# A minibinder on the loop, strand and helical face of an F-box associated domain

The surface covered by the binder comprised a loop, a short strand and a largely hydrophobic helical face. It belonged to an F-box associated domain-containing protein from Caenorhabditis nigoni.

Target sequence: MFHLDNVKQIIPKCRRLHIKENCSKELTKMAFLKLAPMAEKVEVRKNIFDSETDISKFLALNLNSVSFNDWRKPFELELNDLLVANIGNLSIQTANITEKKLNRFLKLWMKGNHTFYRPKSIELSFRNEMNREEVFKGIKCEAVPDDEYWGILKRRDGKKLIILPAGNFILIKFQRT

Starting binder, 63 residues: DRDRDRDDRDRDRDDEDYRRLKRRYKREFKEAARNGKTYDFIIDIDPLTYKVIIKVLAELASE

Predicted starting complex, target first:
């Protein structure tokens, strides 16, 4: 029986895989799981996630770049979804996650609970403006000189993240050292 | 029956599109592999293209 894990050794890796919104939920799921490993960048145009289809299992896959883009049905995110994320560059448009859950995610990252956190960037877009004060509540955040919108969070081991909560989106960039 | 004739006509067009896409992607994947190219192509997945890509990958893996 054919197993797609052999594709990387035989077929050149494609640059972009776009899974269009006219695919069914089941087809979107199959296409993503079978074909995403062969692509440098994947875009999924249909939110297929619900109580039966767990987004955390998709976010945990070792992929380079994935964009989930469905403006009609926001992607529901829990704290654990961000904690298990293993995609290098993750973009979600639009996301539904509370400031409290984002705040807790940042606090957990700062405690150094993860010696290695693979994502290099996470971009979340929202339908409504995020409350910056709630996101940073109880967090020491240094401003970047001459660019007050960017924040720097430092871990005790010297790792940093740079975060831009700009109105209705948040961009997080994780730096090693 | 009219409904059956319409369904047969739609199936024939879908089969023709399927075969055309399959020949195209099989050629492109083989050419990319022969030339050592990586990152040169973009795949837009819709229901028909998915069937084609899965079949092409399966055939190439068995060769």
């Amino acid at each position: 029986m054919f197993h797609l894990d052999n594709v990387k050794q035989i077929i050149p890796k494609c640059r972009r895989l776009h899974i269009k919104e006219n695919c069914s939920k089941e087809l979107t799921k199959m296409a993503f799981l079978k074909l995403a490993p062969m692509a440098e960048k994947v875009e999924v145009r249909k939110n297929i996630f619900d109580s039966e289809t767990d987004i955390s299992k998709f976010l945990a896959l070792n992929l380079n770049s994935v964009s989930f883009n469905d403006w009609r049905k926001p992607f529901e995110l829990e704290l654990n979804d961000l904690l298990v994320a293993n995609i290098g560059n993750l973009s979600i448009q639009t996301a539904n996650i509370t400031e409290k859950k984002l705040n807790r995610f940042l606090k957990l990252w700062m405690k150094g609970n993860h010696t290695f956190y693979r994502p290099k960037s996470i971009e979340l877009s929202f339908r409504n403006e995020m409350n910056r004060e709630e996101v940073f509540k109880g967090i020491k955040c240094e401003a970047v000189p001459d660019d007050e919108y960017w924040g720097i969070l430092k871990r005790r081991d010297g790792k940093k993240l740079i975060i831009l909560p700009a109105g209705n989106f948040i961009l997080i960039k994780f730096q090693r050292t | 029956d009219r409904d059956r004739d319409r369904d047969d006509r739609d199936r024939d067009r879908d089969d023709e599109d399927y075969r055309r896409l399959k020949r195209r992607y099989k050629r492109e994947f083989k050419e990319a592999a022969r030339n050592g190219k990586t990152y040169d192509f973009i795949i837009d997945i819709d229901p028909l293209t998915y069937k084609v890509i899965i079949k092409v990958l399966a055939e190439l893996a068995s060769e």

In the starting design, binder residues 41 to 45 ran alongside target Arg15 to Lys20, joined to them by backbone hydrogen bonds. The binder's first helix and the following loop lay near target Ile11 and Lys13, while its second helix set Tyr50 against target Leu27, Met30, Ala31 and Leu35.

Every structure and every effect on binding described here was computed, and none was measured. Each step made one or two swaps in the parent, meaning the best design up to that point, and was judged against it.

## The paired strand and its flanking helices

In step 1, the model suggested that p.Ala33Lys with p.Ile42Thr enhanced recognition of the target. Binder Lys33 brushed target Ile10, as alanine had, and also reached Pro12. Binder Thr42 lay against target Arg16, as isoleucine had. Threonine keeps the branched shape that suits a strand and may be more comfortable beside a charged neighbour, but such small contact changes did not explain the gain. Both swaps were carried forward.

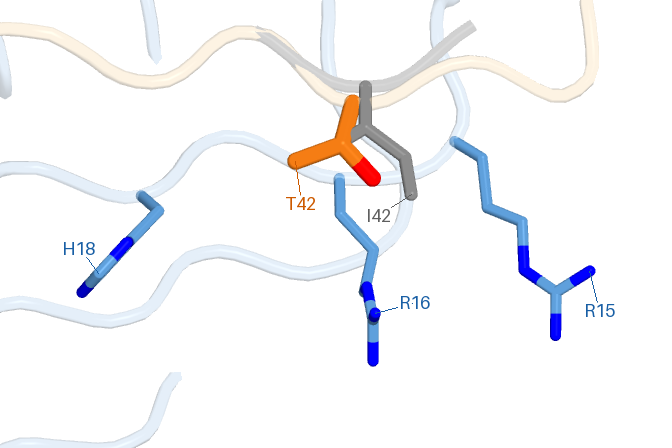
The p.Ile42Thr swap beside target Arg15, Arg16 and His18, with the old side chain gray, the new one orange and target residues blue. Each close-up shows one of several predicted models, with close polar atoms joined by dashes; only those that persist from model to model count as bonds in the text.

In step 2, p.Ile45Ser left predicted target engagement comparable to the parent's. Binder Ile45 had rested on target Leu17 and Ile19 and paired with the backbone of His18 and Lys20. Serine instead met target Asn22, with a hydrogen bond involving the backbone. Other strand pairing was lost, while binder Tyr39 and Asp40 found hydrogen bonds to the backbone of target Pro12 and Arg16, respectively, which perhaps compensated. The parent stayed.

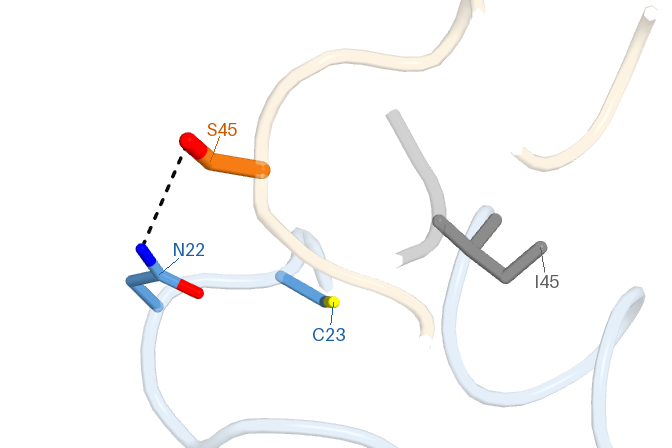
The p.Ile45Ser swap near target Asn22 and Cys23, with the old binder laid onto the new pose.

Step 3 introduced p.Leu57Phe and p.Leu60Tyr, for an expected loss in affinity. Binder Phe57 kept leucine's contact with target Ile11 and added Leu35 and Met38, while position 60 only grazed target Ile10 before and after. The broader contact did not account for the loss, and both swaps were dropped.

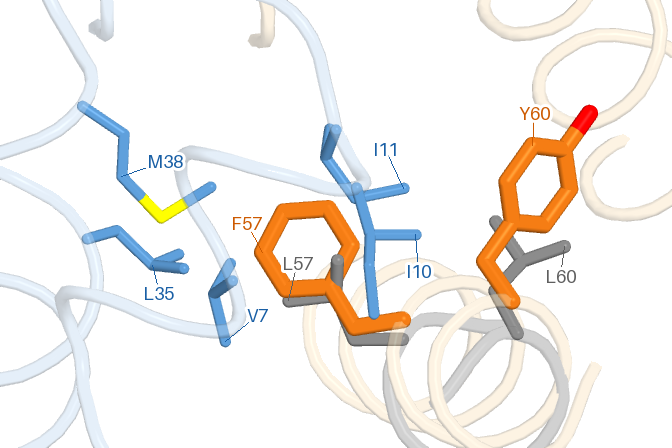
The p.Leu57Phe and p.Leu60Tyr swaps with target Val7, Ile10, Ile11, Leu35 and Met38.

## The loop and the far end of the strand

For p.Tyr39Gly, in step 4, the computed effect on binding was strongly favorable. Binder Tyr39 had paired backbone to backbone with target Arg15, and glycine extended that pairing to Lys13. Binder Thr38 also settled on target Lys13, and binder Asp44 on target Lys20. Shedding the ring plausibly let the loop lie closer to the target's main chain. This design became the parent.

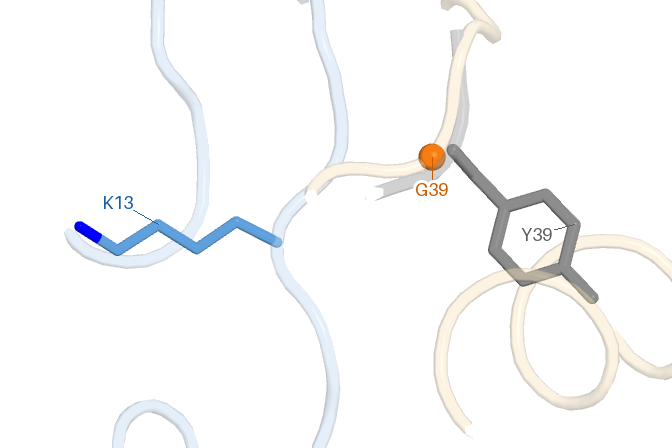
The p.Tyr39Gly swap beside target Lys13.

With p.Asp44Glu and p.Pro47Gly in step 5, predicted binding was severely impaired. Binder Asp44 had hydrogen-bonded to target His18 and leaned on Lys20, whereas the longer glutamate merely skimmed Lys20. Glycine lost binder Pro47's contact with target Leu27, and the pose shifted. Either a misplaced carboxylate or a more flexible start to the second helix could have been responsible. Neither swap was kept.

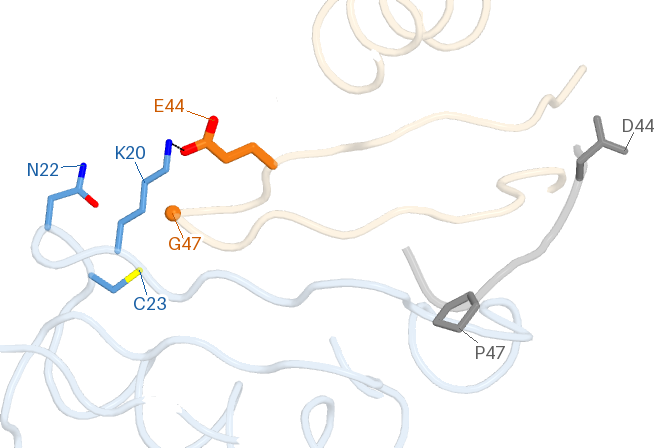
The p.Asp44Glu and p.Pro47Gly swaps near target Lys20, Asn22 and Cys23, with the old binder laid onto the new pose.

## The helical face and the contacts along the strand

In step 6, modelling suggested that p.Lys37Arg with p.Tyr50His greatly hindered recognition. The binder could no longer be placed reliably. Its Lys37 had only brushed target Pro12 and Lys13, but its Tyr50 had covered target Leu27, Met30, Ala31 and Leu35. A smaller, more polar ring on that hydrophobic patch was the likelier cause, though it was not tested alone. The pair was discarded.

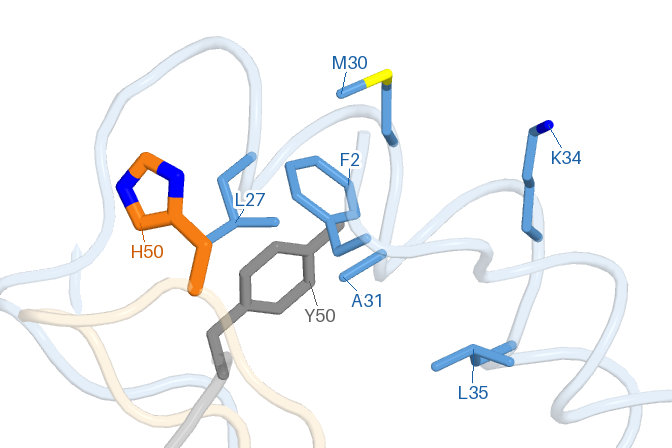
The p.Tyr50His swap with target Phe2, Leu27, Met30, Ala31, Lys34 and Leu35.

Step 7 combined p.Phe29Leu and p.Tyr50Trp, and predicted engagement improved. Binder Trp50 covered the same patch as tyrosine and extended to target Lys34, whose aliphatic stem can lie against a broad ring. Binder position 29 traded target Ile11 and Met38 for Pro12, and binder Ile45 gained contact with target Leu35. The swaps' separate contributions were unresolved, and both entered the parent.

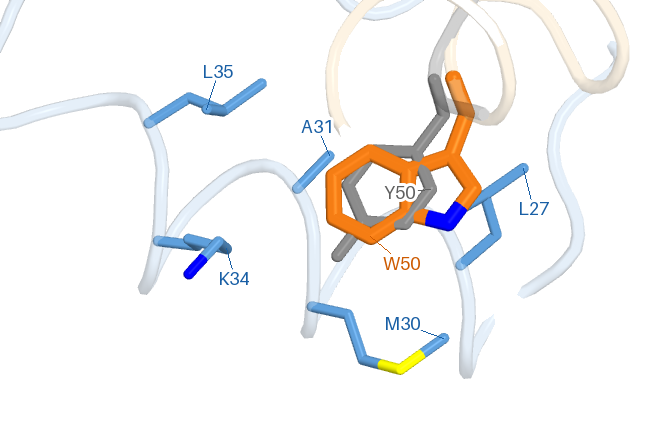
The p.Tyr50Trp swap against target Leu27, Met30, Ala31, Lys34 and Leu35.

After p.Thr42Val and p.Ile43Glu in step 8, a large loss in affinity was expected. No trustworthy pose emerged. Binder Thr42 had rested on target Arg16, and binder Ile43 had sat on target Cys14 and Leu17 while pairing with Arg16 and His18. Since position 42 had earlier accommodated isoleucine, valine seemed less suspect than a charge at the hydrophobic position 43. The parent was unchanged.

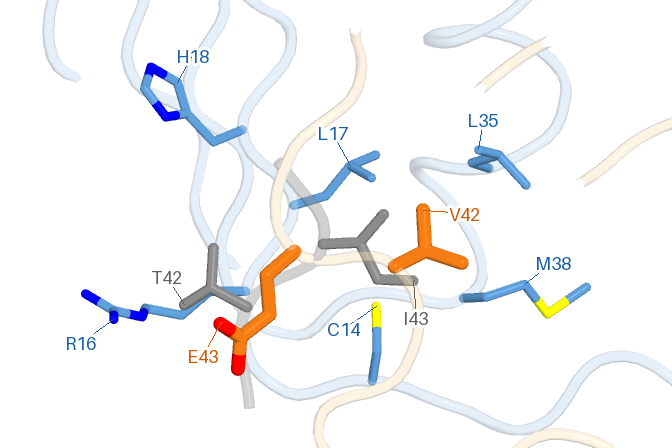
The p.Thr42Val and p.Ile43Glu swaps with target Cys14, Arg16, Leu17, His18, Leu35 and Met38.

The computed effect of p.Ala32Asp with p.Thr38Glu, in step 9, was strongly unfavorable. Binder Thr38 had nestled against target Lys13, Cys14 and Glu40, hydrogen-bonding to the last, and binder Ala32 had grazed target Pro12 and Lys13. Neither acidic replacement held a steady contact, and binder Gly39 lost its backbone-to-backbone pairing. Repulsion from target Glu40 may have displaced the loop. Both swaps were set aside.

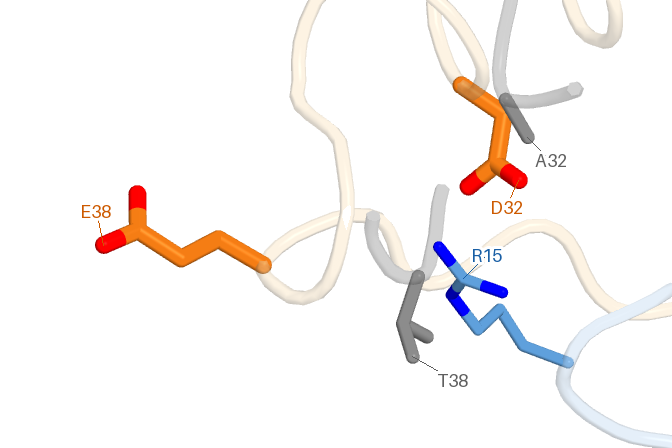
The p.Ala32Asp and p.Thr38Glu swaps near target Arg15, with the old binder laid onto the new pose.

Under p.Trp50Phe and p.Lys51Gln in step 10, predicted binding was preserved. Binder Phe50 still covered target Leu27, Met30, Ala31 and Leu35, although both it and binder Ile54 lacked the parent's contact with target Lys34. Position 51 made no lasting contact with either side chain. A smaller hydrophobic ring apparently sufficed, but without a gain the parent stayed.

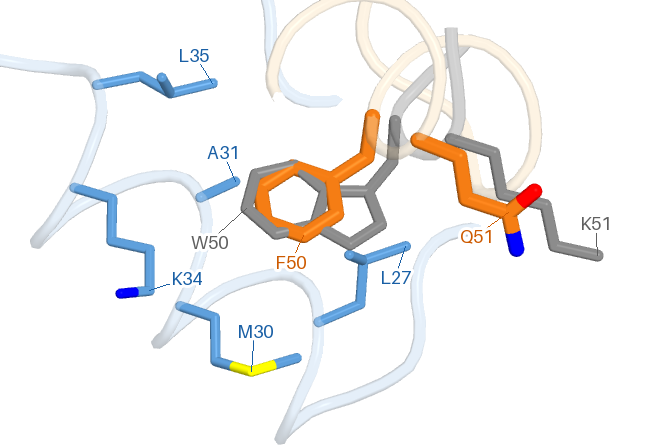
The p.Trp50Phe and p.Lys51Gln swaps with target Leu27, Met30, Ala31, Lys34 and Leu35.

In step 11, the model indicated that p.Trp50Gln with p.Glu63Asp sharply hindered recognition. It found no dependable pose. The binder's terminal Glu63 had made no steady contact, so suspicion fell on exchanging the ring that covered the target's helical face for a flexible, polar amide. Neither swap was retained.

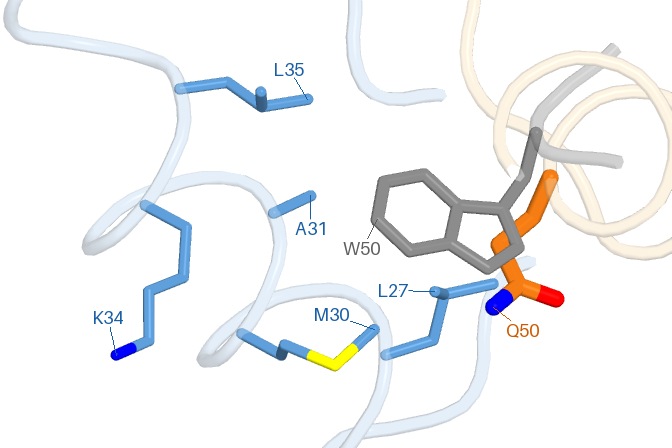
The p.Trp50Gln swap facing target Leu27, Met30, Ala31, Lys34 and Leu35.

## Around target Cys14 and Leu27

Step 12 paired p.Leu29Phe with p.Phe41Glu, and modelled engagement was greatly reduced. Binder position 29 still touched target Pro12. Binder Glu41 kept the backbone bond to target Arg15 but lost phenylalanine's contact with Cys14 and its pairing with Arg16, while binder Thr38 let go of target Glu40. Phe29 had been present in earlier parents, so loss of the ring at 41 more probably loosened the loop. The pair was dropped.

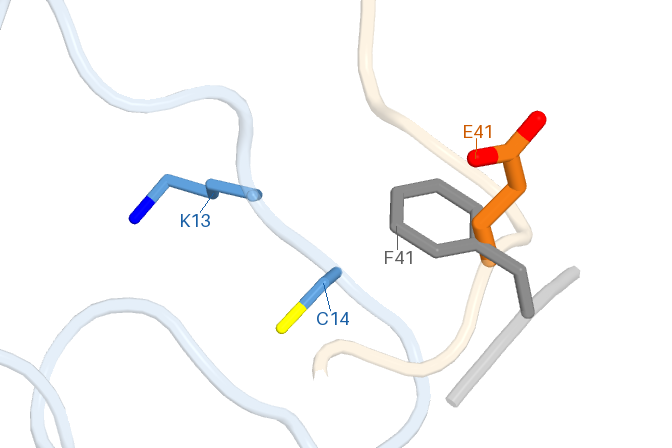
The p.Phe41Glu swap beside target Lys13 and Cys14.

After p.Gly39Leu in step 13, expected affinity fell far below the parent's. Binder Leu39 kept the backbone bonds to target Lys13 and Arg15. Elsewhere, binder Ala32 gained contact with target Pro12 and binder Leu57 lost target Met38. These modest changes did not explain so large a loss. Glycine remained.

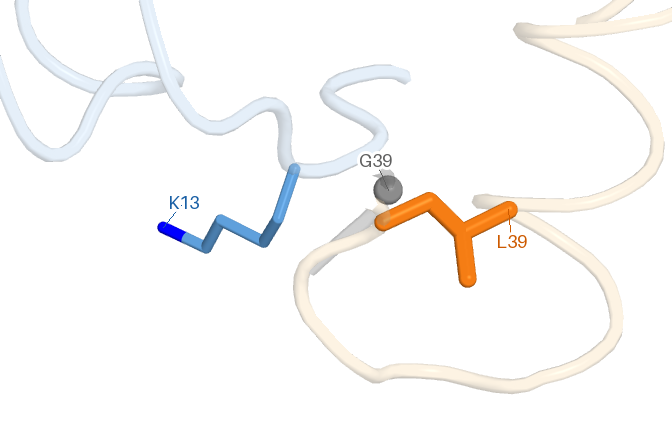
The p.Gly39Leu swap beside target Lys13.

In step 14, p.Pro47Gln with p.Trp50Ile had a strongly unfavorable computed effect. The binder's position became uncertain. Both original residues had touched target Leu27, with Trp50 spreading across the rest of the helical patch. Isoleucine is hydrophobic but lacks a ring's flat surface, and glutamine lacks proline's rigidity, so either might have mattered. The parent stayed.

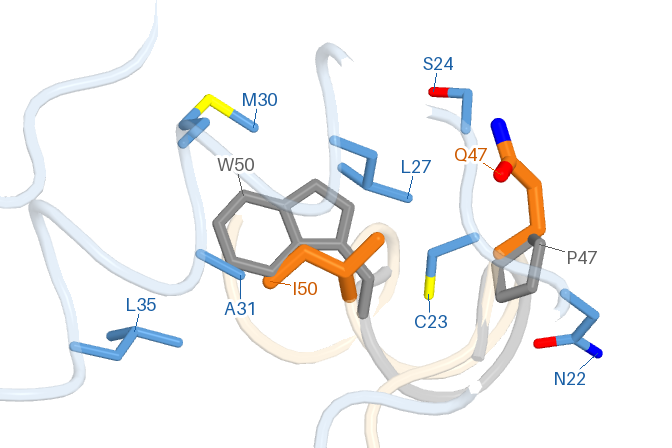
The p.Pro47Gln and p.Trp50Ile swaps with target Asn22, Cys23, Ser24, Leu27, Met30, Ala31 and Leu35.

With p.Thr42Gln and p.Pro47Thr in step 15, predicted binding was badly impaired. Again no reliable pose appeared. The swaps removed the binder's branched strand residue on target Arg16 and its proline on target Leu27. Every replacement of Pro47 had accompanied a large loss, hinting at a structural role, but always alongside another swap. These two were discarded.

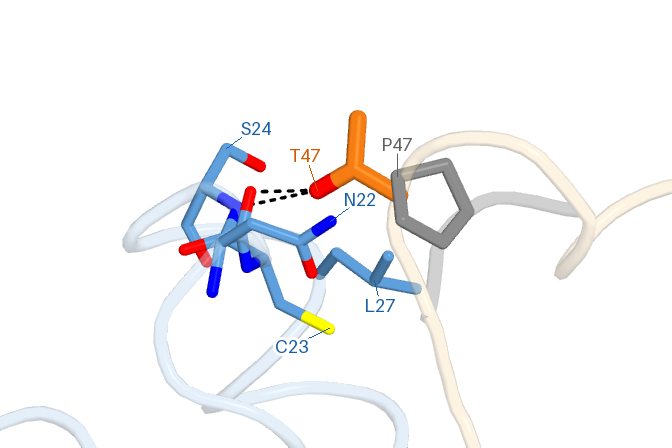
The p.Pro47Thr swap near target Asn22, Cys23, Ser24 and Leu27.

In step 16, modelling suggested that p.Thr38Leu with p.Leu57Ile strongly hindered recognition. Binder Leu38 still touched target Lys13 and Cys14 but, lacking a hydroxyl, lost the hydrogen bond to Glu40. Binder position 57 moved from target Met38 to Val7 and Ile10, and binder Ile53 and Ile54 left target Leu35 and Lys34. Both the loop and the second helix may therefore have suffered. Neither swap was kept.

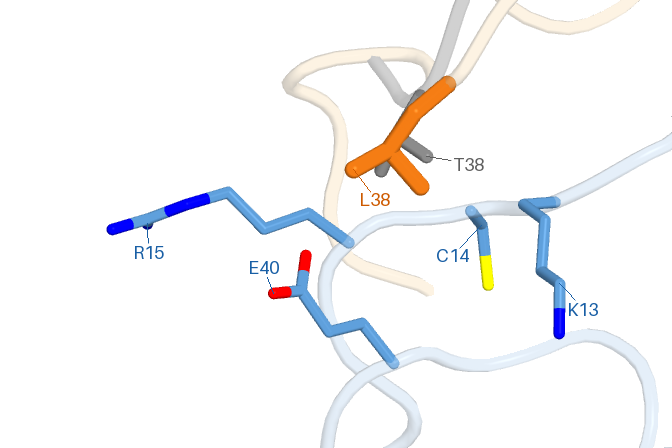
The p.Thr38Leu swap with target Lys13, Cys14, Arg15 and Glu40.

Step 17 introduced p.Asn35Thr and p.Gly39Gln, with predicted engagement comparable to the parent's. Binder position 35 had no steady target contact before or after, and binder Gln39 kept the backbone bonds to target Lys13 and Arg15. Glycine was thus not essential, at least alongside Thr35. A polar side chain may suit this loop better than leucine or tyrosine, although the contacts did not show why. The parent was retained.

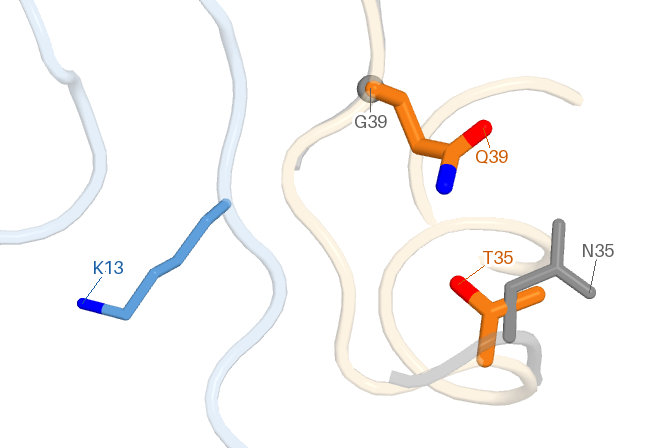
The p.Asn35Thr and p.Gly39Gln swaps with target Lys13.

After p.Phe41Gln and p.Glu63Trp in step 18, a large drop in affinity was expected. The complex could not be modelled with confidence. Binder Glu63 had held no steady contact, whereas binder Phe41 had covered target Cys14 and paired with Arg15 and Arg16. Together with step 12, this suggested that position 41 needed hydrophobic bulk. Both swaps were dropped.

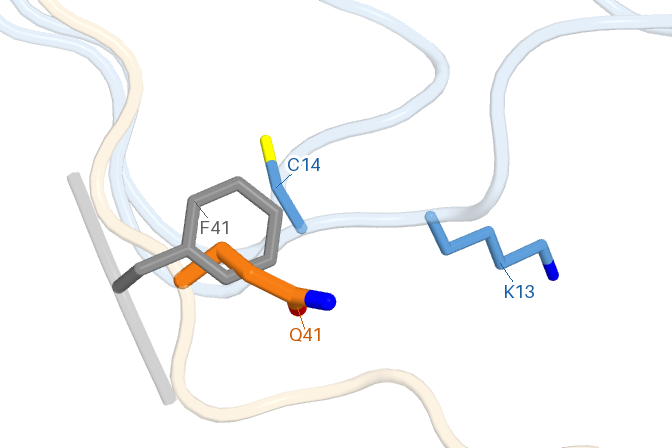
The p.Phe41Gln swap beside target Lys13 and Cys14.

The computed effect of p.Ala32Leu with p.Ile43Tyr, in step 19, was strongly unfavorable. Binder Leu32 pressed on target Pro12, which alanine had only grazed, and binder Tyr43 kept isoleucine's contacts while adding target Leu35. However, binder Thr38 lost target Glu40, and binder Gly39 lost its bond to target Lys13. Extra bulk at either site may have pushed the loop out of place. The parent stayed.

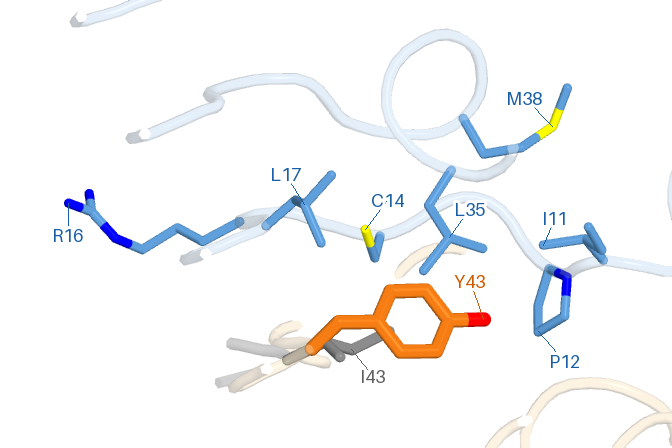
The p.Ile43Tyr swap with target Ile11, Pro12, Cys14, Arg16, Leu17, Leu35 and Met38.

## The whole interface

The best design was the one made in step 7, carrying p.Phe29Leu, p.Ala33Lys, p.Tyr39Gly, p.Ile42Thr and p.Tyr50Trp. It was predicted to bind far better than the starting design, with a confidently modelled interface.

Final binder: DRDRDRDDRDRDRDDEDYRRLKRRYKRELKEAKRNGKTGDFTIDIDPLTWKVIIKVLAELASE

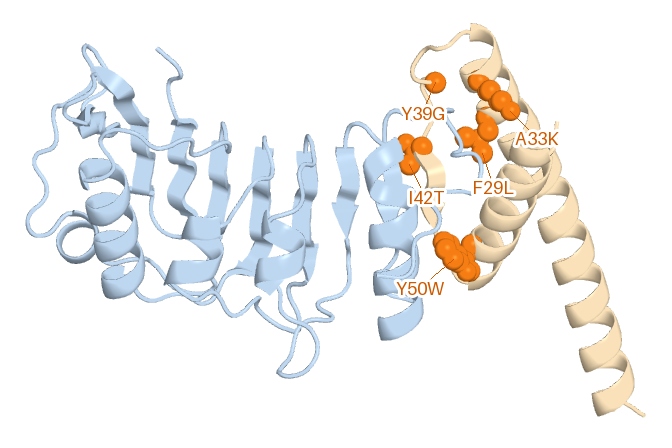
The whole final complex, with the target pale blue, the binder pale orange and side chains that differ from the start as orange spheres.

The predictions favored a binder whose loop and strand followed the target's backbone from Lys13 to Lys20. In the loop, they favored threonine at binder position 38 for its hydrogen bond to target Glu40, glycine or possibly glutamine at 39, and phenylalanine at 41 over target Cys14. Binder Asp40 formed a salt bridge with target Arg15 but was never varied. Along the strand, the favored arrangement had a branched residue at 42, isoleucine at 43 on target Cys14 and Leu17, and aspartate at 44 beside target His18. Position 45 tolerated serine, with rearranged contacts.

On the target's helical face, the predictions favored a largely hydrophobic aromatic ring at binder position 50, where tryptophan and phenylalanine fared alike. It was supported by binder Pro47 on target Leu27 and binder Leu57 on target Met38.

The clearest thing to avoid was leucine at binder position 39. Less certainly, because the swaps came in pairs, the predictions disfavored polar or charged residues at 41 and 43, histidine, glutamine or isoleucine at 50, replacement of Thr38, Pro47 or Leu57, and added bulk at 32 or 43. Touching more of the target was not enough in these models, particularly when the loop lost its hydrogen bonds.